Antibody variants against a Pseudomonas thiaminase-2/PQQC domain-containing protein

The site on this Pseudomonas thiaminase-2/PQQC domain-containing protein poses a mixed chemical problem. Its helices set aspartates beside leucines and phenylalanines, and an adjoining loop offers polar side chains and backbone. A binder has to cover the hydrophobic surface while compensating any charged groups that it takes out of water.

Target sequence: MPSKAFIKGFRHELANRAFAFLAVGRMAERLDGDARGLFWKTYLDLEVFNGPRYEAAARRWGLGVTPGIASRLKAWAVSSVPKACHGLLLKVVYRETLKYLEWLKDLRRQGPADARAFLDYMVHQEEVQIEMMRIALSGRYSEITGSADDFFLKYNGRVLLFNDGEPCTFD

Starting antibody Fv: VH: EVQLVESGAEVKKPGSSVKVSCKASGYSLRSTLNHWVRQAPGQGLEWMGGIVVKPDKTYYAQKFQGRVTITADESTSTAYMELSSLRSEDTAVYYCAREFFRYTRQQVVWGQGTTVTVSS VL: QSALTQPASVSGSLGQSVTISCTGTSSDVGGGYYVSWYQQHPGKAPNLMIYESTRASGVSNRFSGSKSGNTASLTISGLQAEDEADYYCSSYTSANHLVFGGGTKLTVL

Modelled complex:
Amino acid sequence: MPSKAFIKGFRHELANRAFAFLAVGRMAERLDGDARGLFWKTYLDLEVFNGPRYEAAARRWGLGVTPGIASRLKAWAVSSVPKACHGLLLKVVYRETLKYLEWLKDLRRQGPADARAFLDYMVHQEEVQIEMMRIALSGRYSEITGSADDFFLKYNGRVLLFNDGEPCTFD
Amino acid sequence: EVQLVESGAEVKKPGSSVKVSCKASGYSLRSTLNHWVRQAPGQGLEWMGGIVVKPDKTYYAQKFQGRVTITADESTSTAYMELSSLRSEDTAVYYCAREFFRYTRQQVVWGQGTTVTVSS
Amino acid sequence: QSALTQPASVSGSLGQSVTISCTGTSSDVGGGYYVSWYQQHPGKAPNLMIYESTRASGVSNRFSGSKSGNTASLTISGLQAEDEADYYCSSYTSANHLVFGGGTKLTVL
């Protein structure tokens, strides 16, 4: 079993994935047909891709993946920012994501050794988010889908990112 | 909805080559892995290889390495499979299948199949 | 050669449940790779039923997939006449190649 400190941190990461899925989904819908929408649609694809992989990890450690009310409220608030403020929103999100990446790397260092492949995935998917944001902030929206495709191809067809099968845990 | 349309049936002599095309209407090749799968009469499905346009990667099943060439034309959203040095054992239906990395509901779509008959 | 082993045939009566197995190795099914299931009626192209342990769009909830160790299973409950078809499993390998099972003919009695 992972440490209590790791489980607490990973529960926060699960809440953040649930938040991101909701917020990004709503932004993708609001910006459908807009060039900026390509960023949010690709980000939504990433969170859909994350789903089964994070669910496998959550199940392994006896944790839930259902968003709590706080995550739902935060997602609604962030995804309700007026379209005219999109540039500011993206700058703020980018800055906050850079901080979150550093926190996530620290969480990875606390994680169990048999989950190293998953923990590397967890950090890598955040790095992909940052690269997409950097491209979007430069106005190069047409390059966003290609920037993510190396990541999608790397993990395509694989959902379990753990070492040898762990023995069945008892009740 | 993505539809894949393959080229028409072909009758070939042993030793020749065949090139089958697979076109997607209204959808880009980007973010797809384009598989080629064949099925001999009364037999199961056999993966031959596939292509990803970006990043530019091509995969071949070891059985077909050296005989199969898989290419794609992004401007026409068309993938191609060419099989050389045909033998009677290559008589089969040749399917294209496109796997979409980002869509959980339509992750793999199949073409209608192209019948290739190799006879003397 | 097929890398994945399926029974050649399975039968069940209308309204019953059947399970089709798909056994691979630690390099594919057992290596944490997704198992997909395809249904093929005579003269038709295969049709995706299960992808990444998820039912494909428009597929009845009578179809479900599971996996344990090196073996994946497709379960079809409430068998109907139209379920009579060939069923194939597939998995990726550690070499990023796709492999298929040999196929299972389902007969509905």

Binder residues are marked heavy or light, and all others belong to the target. Numbering is sequential along each chain rather than by an antibody scheme. All structures and binding outcomes here come from computational prediction, not from measurement. Each step modifies the best design so far, called the reference, and is compared with it.

Step 1. Heavy Phe101Ser and Thr104Val alter CDR-H3, where the phenylalanine rests against target Phe152, Leu153 and Asn156 and the threonine grazes Val48. The variant ranks far lower, and the start remains the reference. No reliable binding arrangement emerges. Losing the ring that covers a hydrophobic patch is the likely cause, although the two substitutions are not separated.

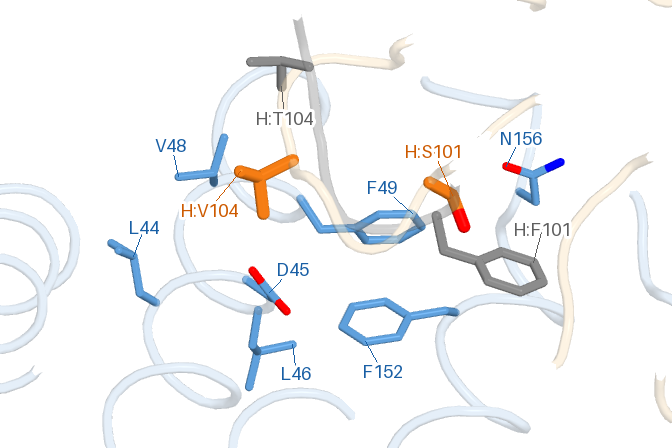
Heavy Phe101Ser and Thr104Val, with old side chains gray, new ones orange, and target residues including Val48, Phe152 and Asn156 blue. Here and below, any dashes link polar atoms that lie close in one sampled model; the discussion ignores those that don't recur across predictions.

Step 2. Light Tyr34Phe and Tyr92Phe remove hydroxyls from CDR-L1 and CDR-L3. Light Tyr34 hydrogen-bonds to target Arg53 and the Gly157 backbone and touches Val159, while light Tyr92 bonds to Asn156 and touches Gly157. Predicted binding is weaker, and the pair is dropped. Both rings still meet Gly157, but the Arg53, Val159 and Asn156 contacts disappear, which may explain the decline.

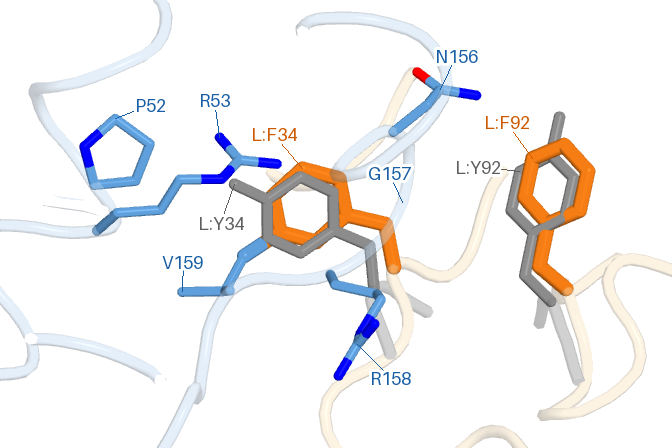
Light Tyr34Phe and Tyr92Phe beside target Arg53, Asn156, Gly157 and Val159.

Step 3. Heavy Pro55Tyr replaces a CDR-H2 residue that has no lasting contact with the target. This design is predicted to bind much more weakly and is set aside. It cannot be placed with confidence, so contacts offer no explanation. A bulky ring may fit poorly in this turn.

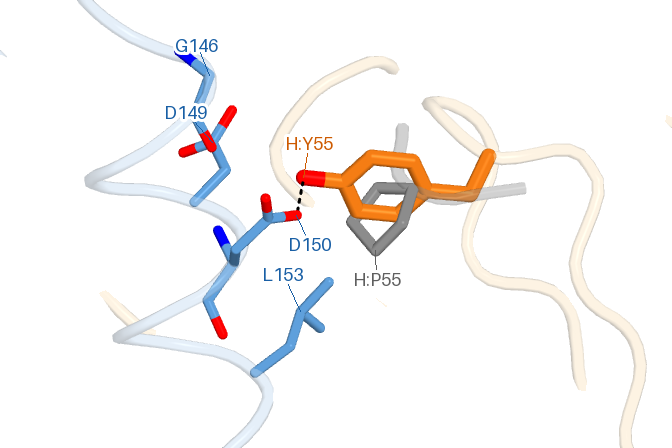
Heavy Pro55Tyr near target Asp149, Asp150 and Leu153.

Step 4. Heavy Ser31Ile in CDR-H1 and heavy Glu99Asp in CDR-H3 come with light Tyr33Arg in CDR-L1. The serine lies against target Asp149, the glutamate hydrogen-bonds to Asn156, and the tyrosine leans on Arg158. The combination ranks far below the reference, with no dependable model of the complex. Isoleucine could crowd Asp149, aspartate could fall short of Asn156, or arginine could repel Arg158.

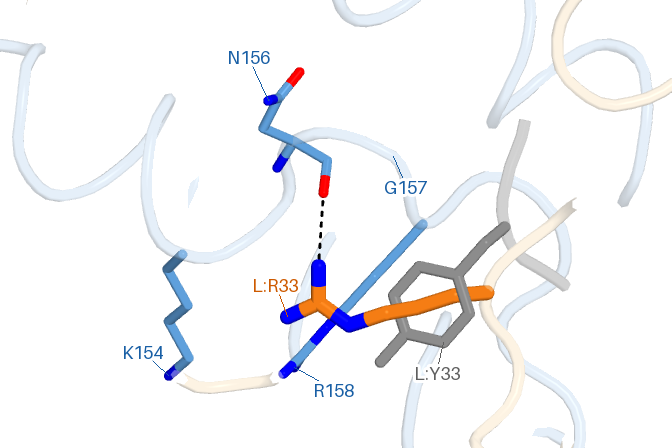
Light Tyr33Arg with target Lys154, Asn156, Gly157 and Arg158.

Step 5. Heavy Tyr103Asn changes a CDR-H3 residue without a steady partner, and light Tyr34Ser removes the ring that meets target Arg53, Gly157 and Val159. The ranking is essentially unchanged, so the reference stays. In a shifted pose, light Ser34 keeps its packing and backbone bond with Gly157, and heavy Phe101 reaches Asp149. Neither tyrosine appears essential in this combination.

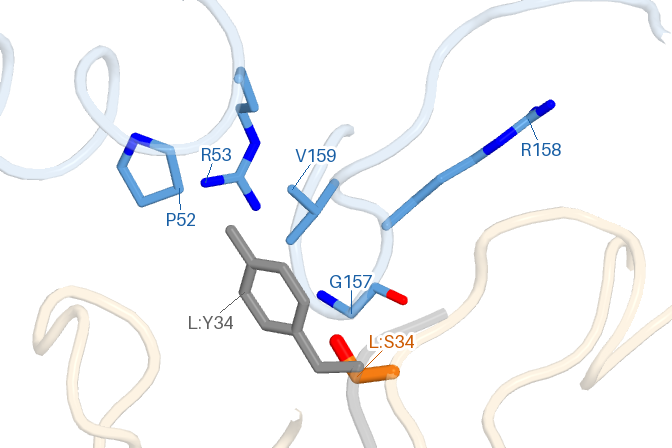
Light Tyr34Ser beside target Arg53, Gly157 and Val159.

Step 6. Heavy Phe101Tyr and Arg102Ile change neighbours in CDR-H3. The phenylalanine covers target Phe152, Leu153 and Asn156, while the arginine touches Asp45 and Thr145 and forms a salt bridge with Asp149. Much weaker binding is predicted, and the pair is not kept. The complex has no well-defined arrangement. Removing a positive charge from between two aspartates is a plausible cause, though this step alone cannot assign blame.

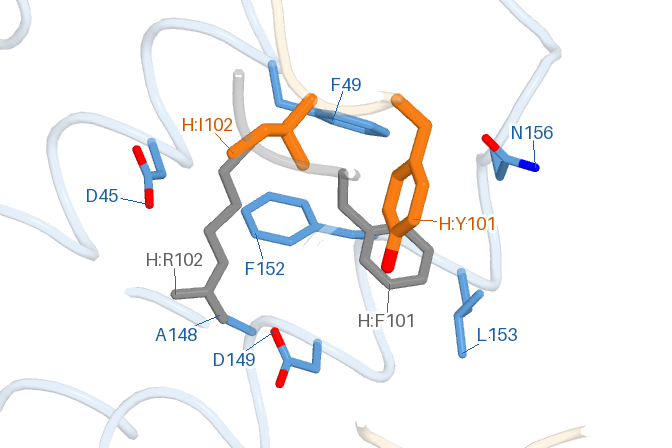
Heavy Phe101Tyr and Arg102Ile among target Asp45, Asp149, Phe152 and Leu153.

Step 7. Light Tyr34Phe is made alone, deleting the hydroxyl that bonds to target Arg53. The variant ranks lower and is dropped. Packing against Arg53, Gly157 and Val159 survives, as does the Gly157 backbone bond. Since serine is tolerated in step 5 without reaching Arg53, the cost may lie in keeping a large ring with no polar tip.

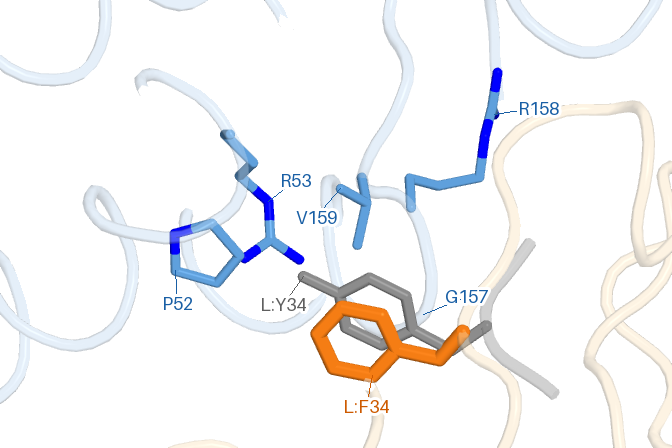
Light Tyr34Phe with target Pro52, Arg53, Gly157 and Val159.

Step 8. Heavy Phe101Tyr, on its own, adds a hydroxyl to the ring lying over target Phe152, Leu153 and Asn156. The design is predicted to bind more tightly and becomes the reference. The tyrosine retains Phe152 and Leu153, and both touches and hydrogen-bonds to Asp149. As the pose shifts, heavy Lys57 forms a salt bridge with Asp150 and the light Gly31 backbone bonds to Arg158. Tyrosine probably suits a hydrophobic patch with a polar rim, and the result points to heavy Arg102Ile as the liability in step 6.

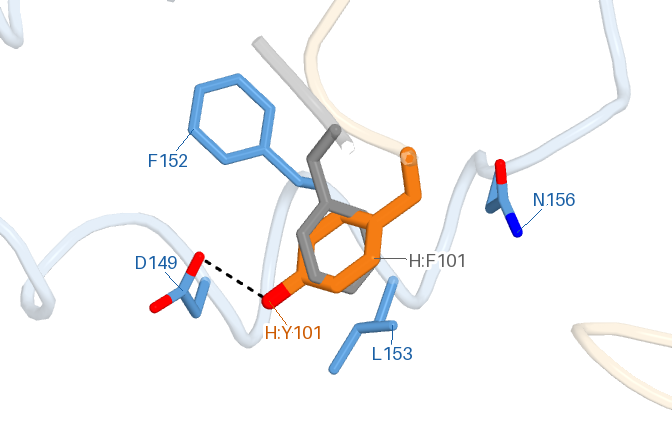
Heavy Phe101Tyr against target Asp149, Phe152, Leu153 and Asn156.

Step 9. Light Tyr34Ser joins light Ser94Ile and Ala95Leu in CDR-L3. The tyrosine now contacts target Gly157 and Val159, the serine has no regular partner, and the alanine brushes Leu153 and Lys154. This set ranks lower and is discarded. Light Ser34 holds Gly157 but not Val159, neither new hydrophobic residue engages steadily, and light Gly31 loses its Arg158 bond. The hold on the target loop seems to loosen without compensation.

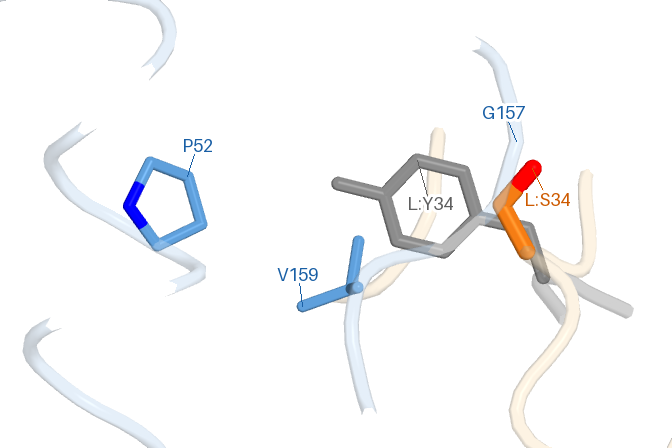
Light Tyr34Ser near target Pro52, Gly157 and Val159.

Step 10. Heavy Tyr101Ile puts a branched aliphatic side chain where the ring bonds to target Asp149 and covers Phe152 and Leu153. Predicted binding is far weaker, so tyrosine stays. Isoleucine touches Phe152, Leu153 and Asn156 but has no hydroxyl for Asp149. Heavy Ser31 bonds to that aspartate instead, and the heavy Lys57 salt bridge is lost. Hydrophobicity alone seems insufficient here.

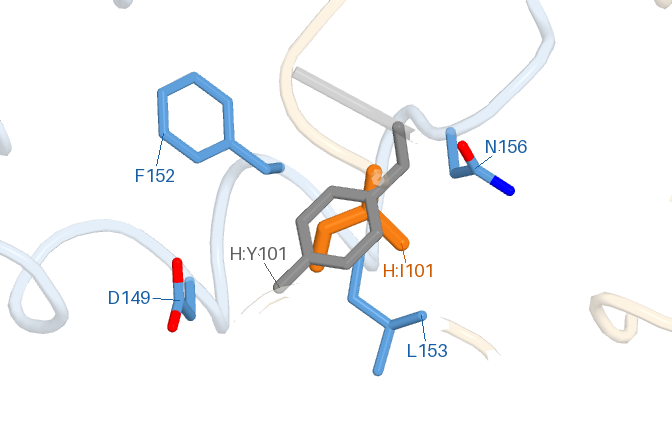
Heavy Tyr101Ile with target Asp149, Phe152, Leu153 and Asn156.

Step 11. Heavy Ser31Gly and Leu33Phe in CDR-H1 accompany heavy Thr104Tyr. The serine and leucine only graze target Asp149 and Asn156 respectively, and the threonine sits against Pro52. The variant ranks lower, leaving the reference in place. In a shifted pose, heavy Phe33 meets Phe170, heavy Tyr104 engages Leu44, Asp45 and Val48, and heavy Tyr101 gains Asp45 and Phe49. Losses in CDR-H2 may outweigh these gains, as heavy Pro55 leaves Asp149 and Leu153 and heavy Lys57 loses its bridge to Asp150.

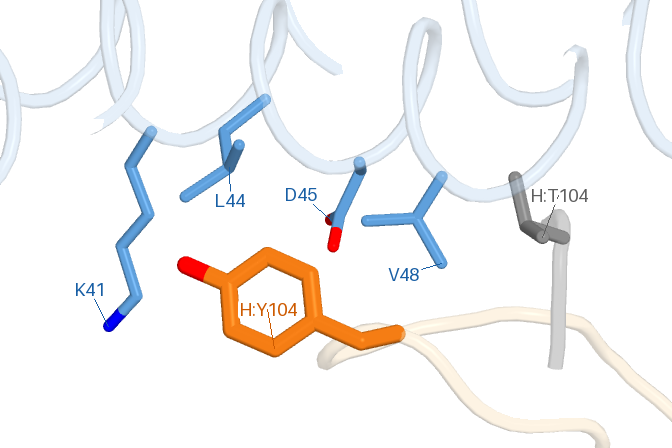
Heavy Thr104Tyr near target Leu44, Asp45 and Val48, with the old binder laid onto the new pose.

Step 12. Heavy Val52Leu and Arg102Tyr are combined with light Tyr34Arg. The CDR-H2 valine touches target Leu153, the heavy arginine forms salt bridges with Asp45 and Asp149, and the light tyrosine meets Gly157 and Val159. The design is predicted to bind far more weakly and is not retained. Its placement is uncertain. Loss of the charge at heavy 102 would echo step 6, but the other substitutions may contribute.

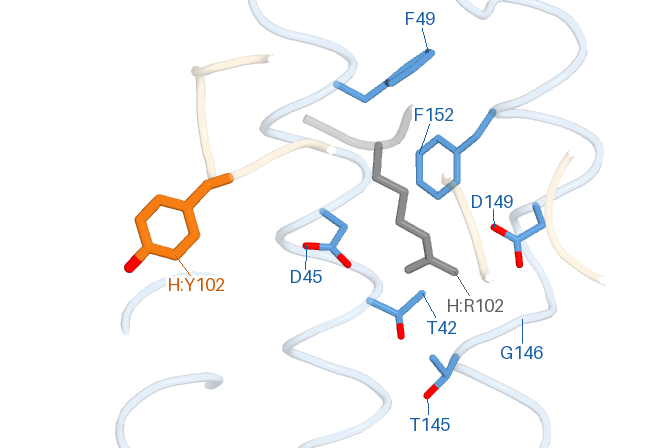
Heavy Arg102Tyr laid onto the earlier pose, near target Asp45, Thr145 and Asp149.

Step 13. Light Gly32Ala adds a methyl group where the CDR-L1 backbone hydrogen-bonds to the backbone of target Val159. It ranks lower, and glycine is kept. That bond vanishes and the binder shifts, gaining CDR-H3 contacts with Leu44 and Asp45 while shedding CDR-H2 contacts with Asp149, Asp150 and Leu153. Glycine probably permits a backbone shape or close approach that alanine hinders.

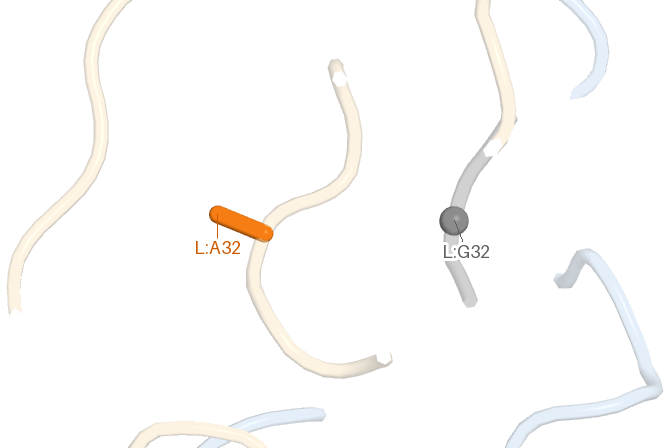
Light Gly32Ala, with the old binder laid onto the new pose and no target residue near enough to draw.

Step 14. Heavy Ser31Thr comes with light Tyr33Thr and Asn96Asp. The serine skims target Asp149, the tyrosine rests on Arg158, and the CDR-L3 asparagine bonds to Asn156 and the Leu153 backbone. The result ranks far lower and is dropped, with no trustworthy pose. Aspartate cannot donate hydrogen bonds as the amide does, and threonine offers Arg158 no aromatic face, so either could be responsible.

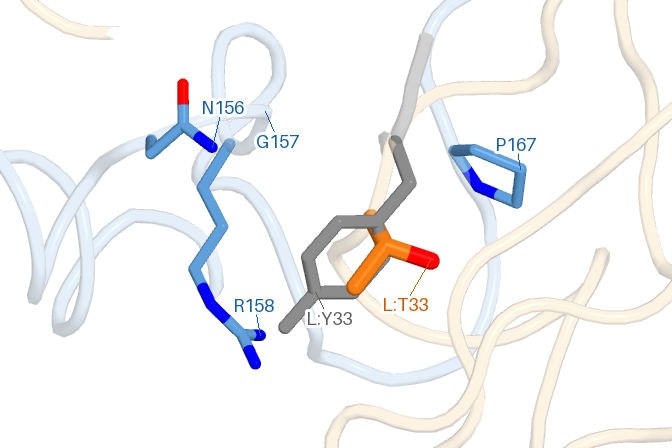
Light Tyr33Thr beside target Asn156, Gly157, Arg158 and Pro167.

Step 15. Heavy Lys54Arg in CDR-H2 is made with light Tyr33Trp and Tyr34Arg. The lysine scarcely reaches target Asp149, light Tyr33 lies on Arg158, and light Tyr34 meets Gly157 and Val159. Tighter binding is predicted, and all three substitutions enter the reference. Heavy Arg54 remains marginal, light Trp33 spans Gly157 and Arg158, and light Arg34 preserves the Gly157 backbone bond. Broader coverage of the loop may help, but these small contact changes do not single out a cause.

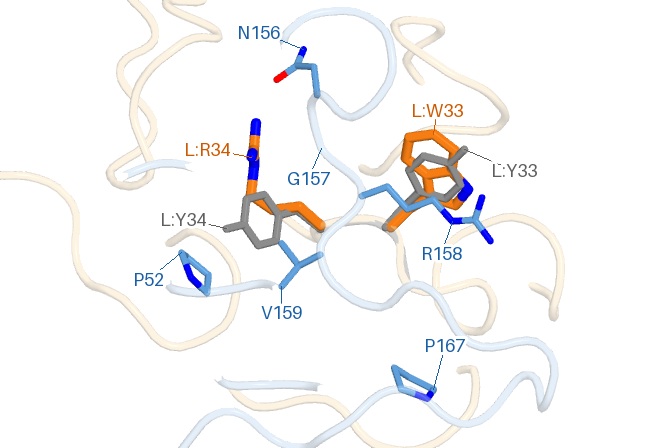
Light Tyr33Trp and Tyr34Arg along target Asn156, Gly157, Arg158 and Val159.

Step 16. Heavy Pro55Glu replaces a proline now lying against target Asp149, Asp150 and Leu153, and light Trp33Tyr shrinks the ring over Gly157 and Arg158. The variant ranks higher and takes over as the reference. Heavy Glu55 makes no persistent contact, and light Tyr33 keeps only Arg158. The pose moves so that heavy Arg54 replaces heavy Lys57 in the Asp150 salt bridge, and heavy Ser31 meets Asp149 while heavy Tyr101 loses its bond there. The benefit may be indirect, through a rearranged CDR-H2, although neither substitution is tested alone.

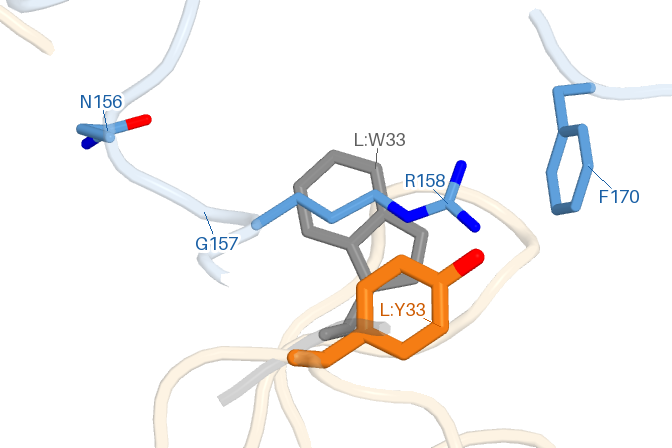
Light Trp33Tyr near target Gly157, Arg158 and Phe170.

Step 17. Heavy Arg102Leu removes the side chain that touches target Thr145 and forms a salt bridge with Asp149. The design is predicted to bind much more weakly, and the reference stands. Leucine only grazes Asp45. In the shifted pose, light Arg34 gains a bond to Asn156, but heavy Tyr101 loses its Asp45 contact and Phe49 backbone bond, and heavy Thr104 leaves Leu44. The arginine probably anchors CDR-H3 on the acidic helices.

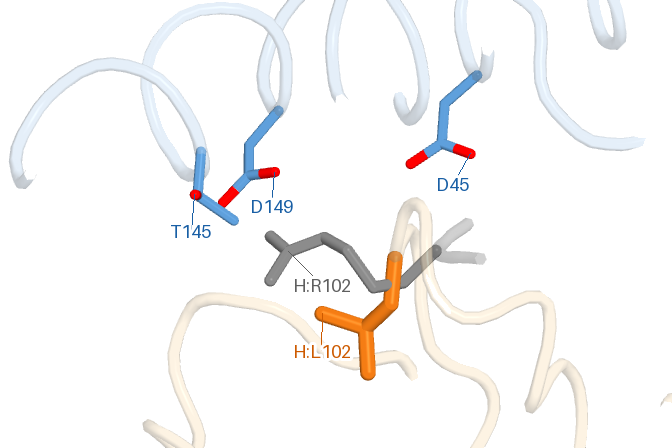
Heavy Arg102Leu with target Asp45, Thr145 and Asp149.

The best design overall comes from step 16 and ranks far higher than the start. It carries heavy Lys54Arg, Pro55Glu and Phe101Tyr, together with light Tyr34Arg, and its interface is modelled with confidence.

Final sequence: VH: EVQLVESGAEVKKPGSSVKVSCKASGYSLRSTLNHWVRQAPGQGLEWMGGIVVREDKTYYAQKFQGRVTITADESTSTAYMELSSLRSEDTAVYYCAREFYRYTRQQVVWGQGTTVTVSS VL: QSALTQPASVSGSLGQSVTISCTGTSSDVGGGYRVSWYQQHPGKAPNLMIYESTRASGVSNRFSGSKSGNTASLTISGLQAEDEADYYCSSYTSANHLVFGGGTKLTVL

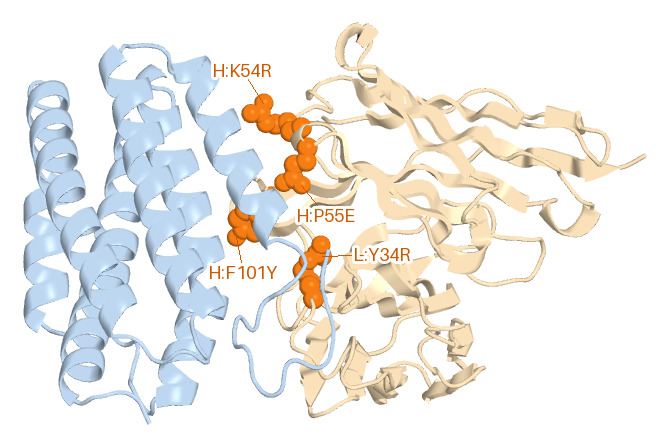
The final complex, with the target pale blue, the binder pale orange, and side chains that differ from the start as orange spheres.

Against the target helices, the predictions favor tyrosine at heavy 101 and arginine at heavy 102. In the final model, the tyrosine lies against Asp45, Phe49 and Phe152 and bonds to the Phe49 backbone, while the arginine pairs with Asp149. Around them, heavy Arg54 supplies a positive charge for Asp150, heavy Val52 and Thr104 cover hydrophobic residues, and heavy Tyr27 and Glu99 hydrogen-bond to Asp149 and Asn156 respectively.

Along the target loop, the predictions favor backbone pairing through light 32 and 34, with glycine at light 32 and an aromatic ring at light 33 against Arg158. Light 34 can accept quite different polar side chains, depending on the accompanying substitutions. The clearest things to avoid are an uncharged hydrophobic residue at heavy 102, loss of the ring at heavy 101, tyrosine at heavy 55, alanine at light 32 and phenylalanine at light 34. Extra packing is also disfavored when it comes at the expense of the CDR-H2 salt bridge to Asp150.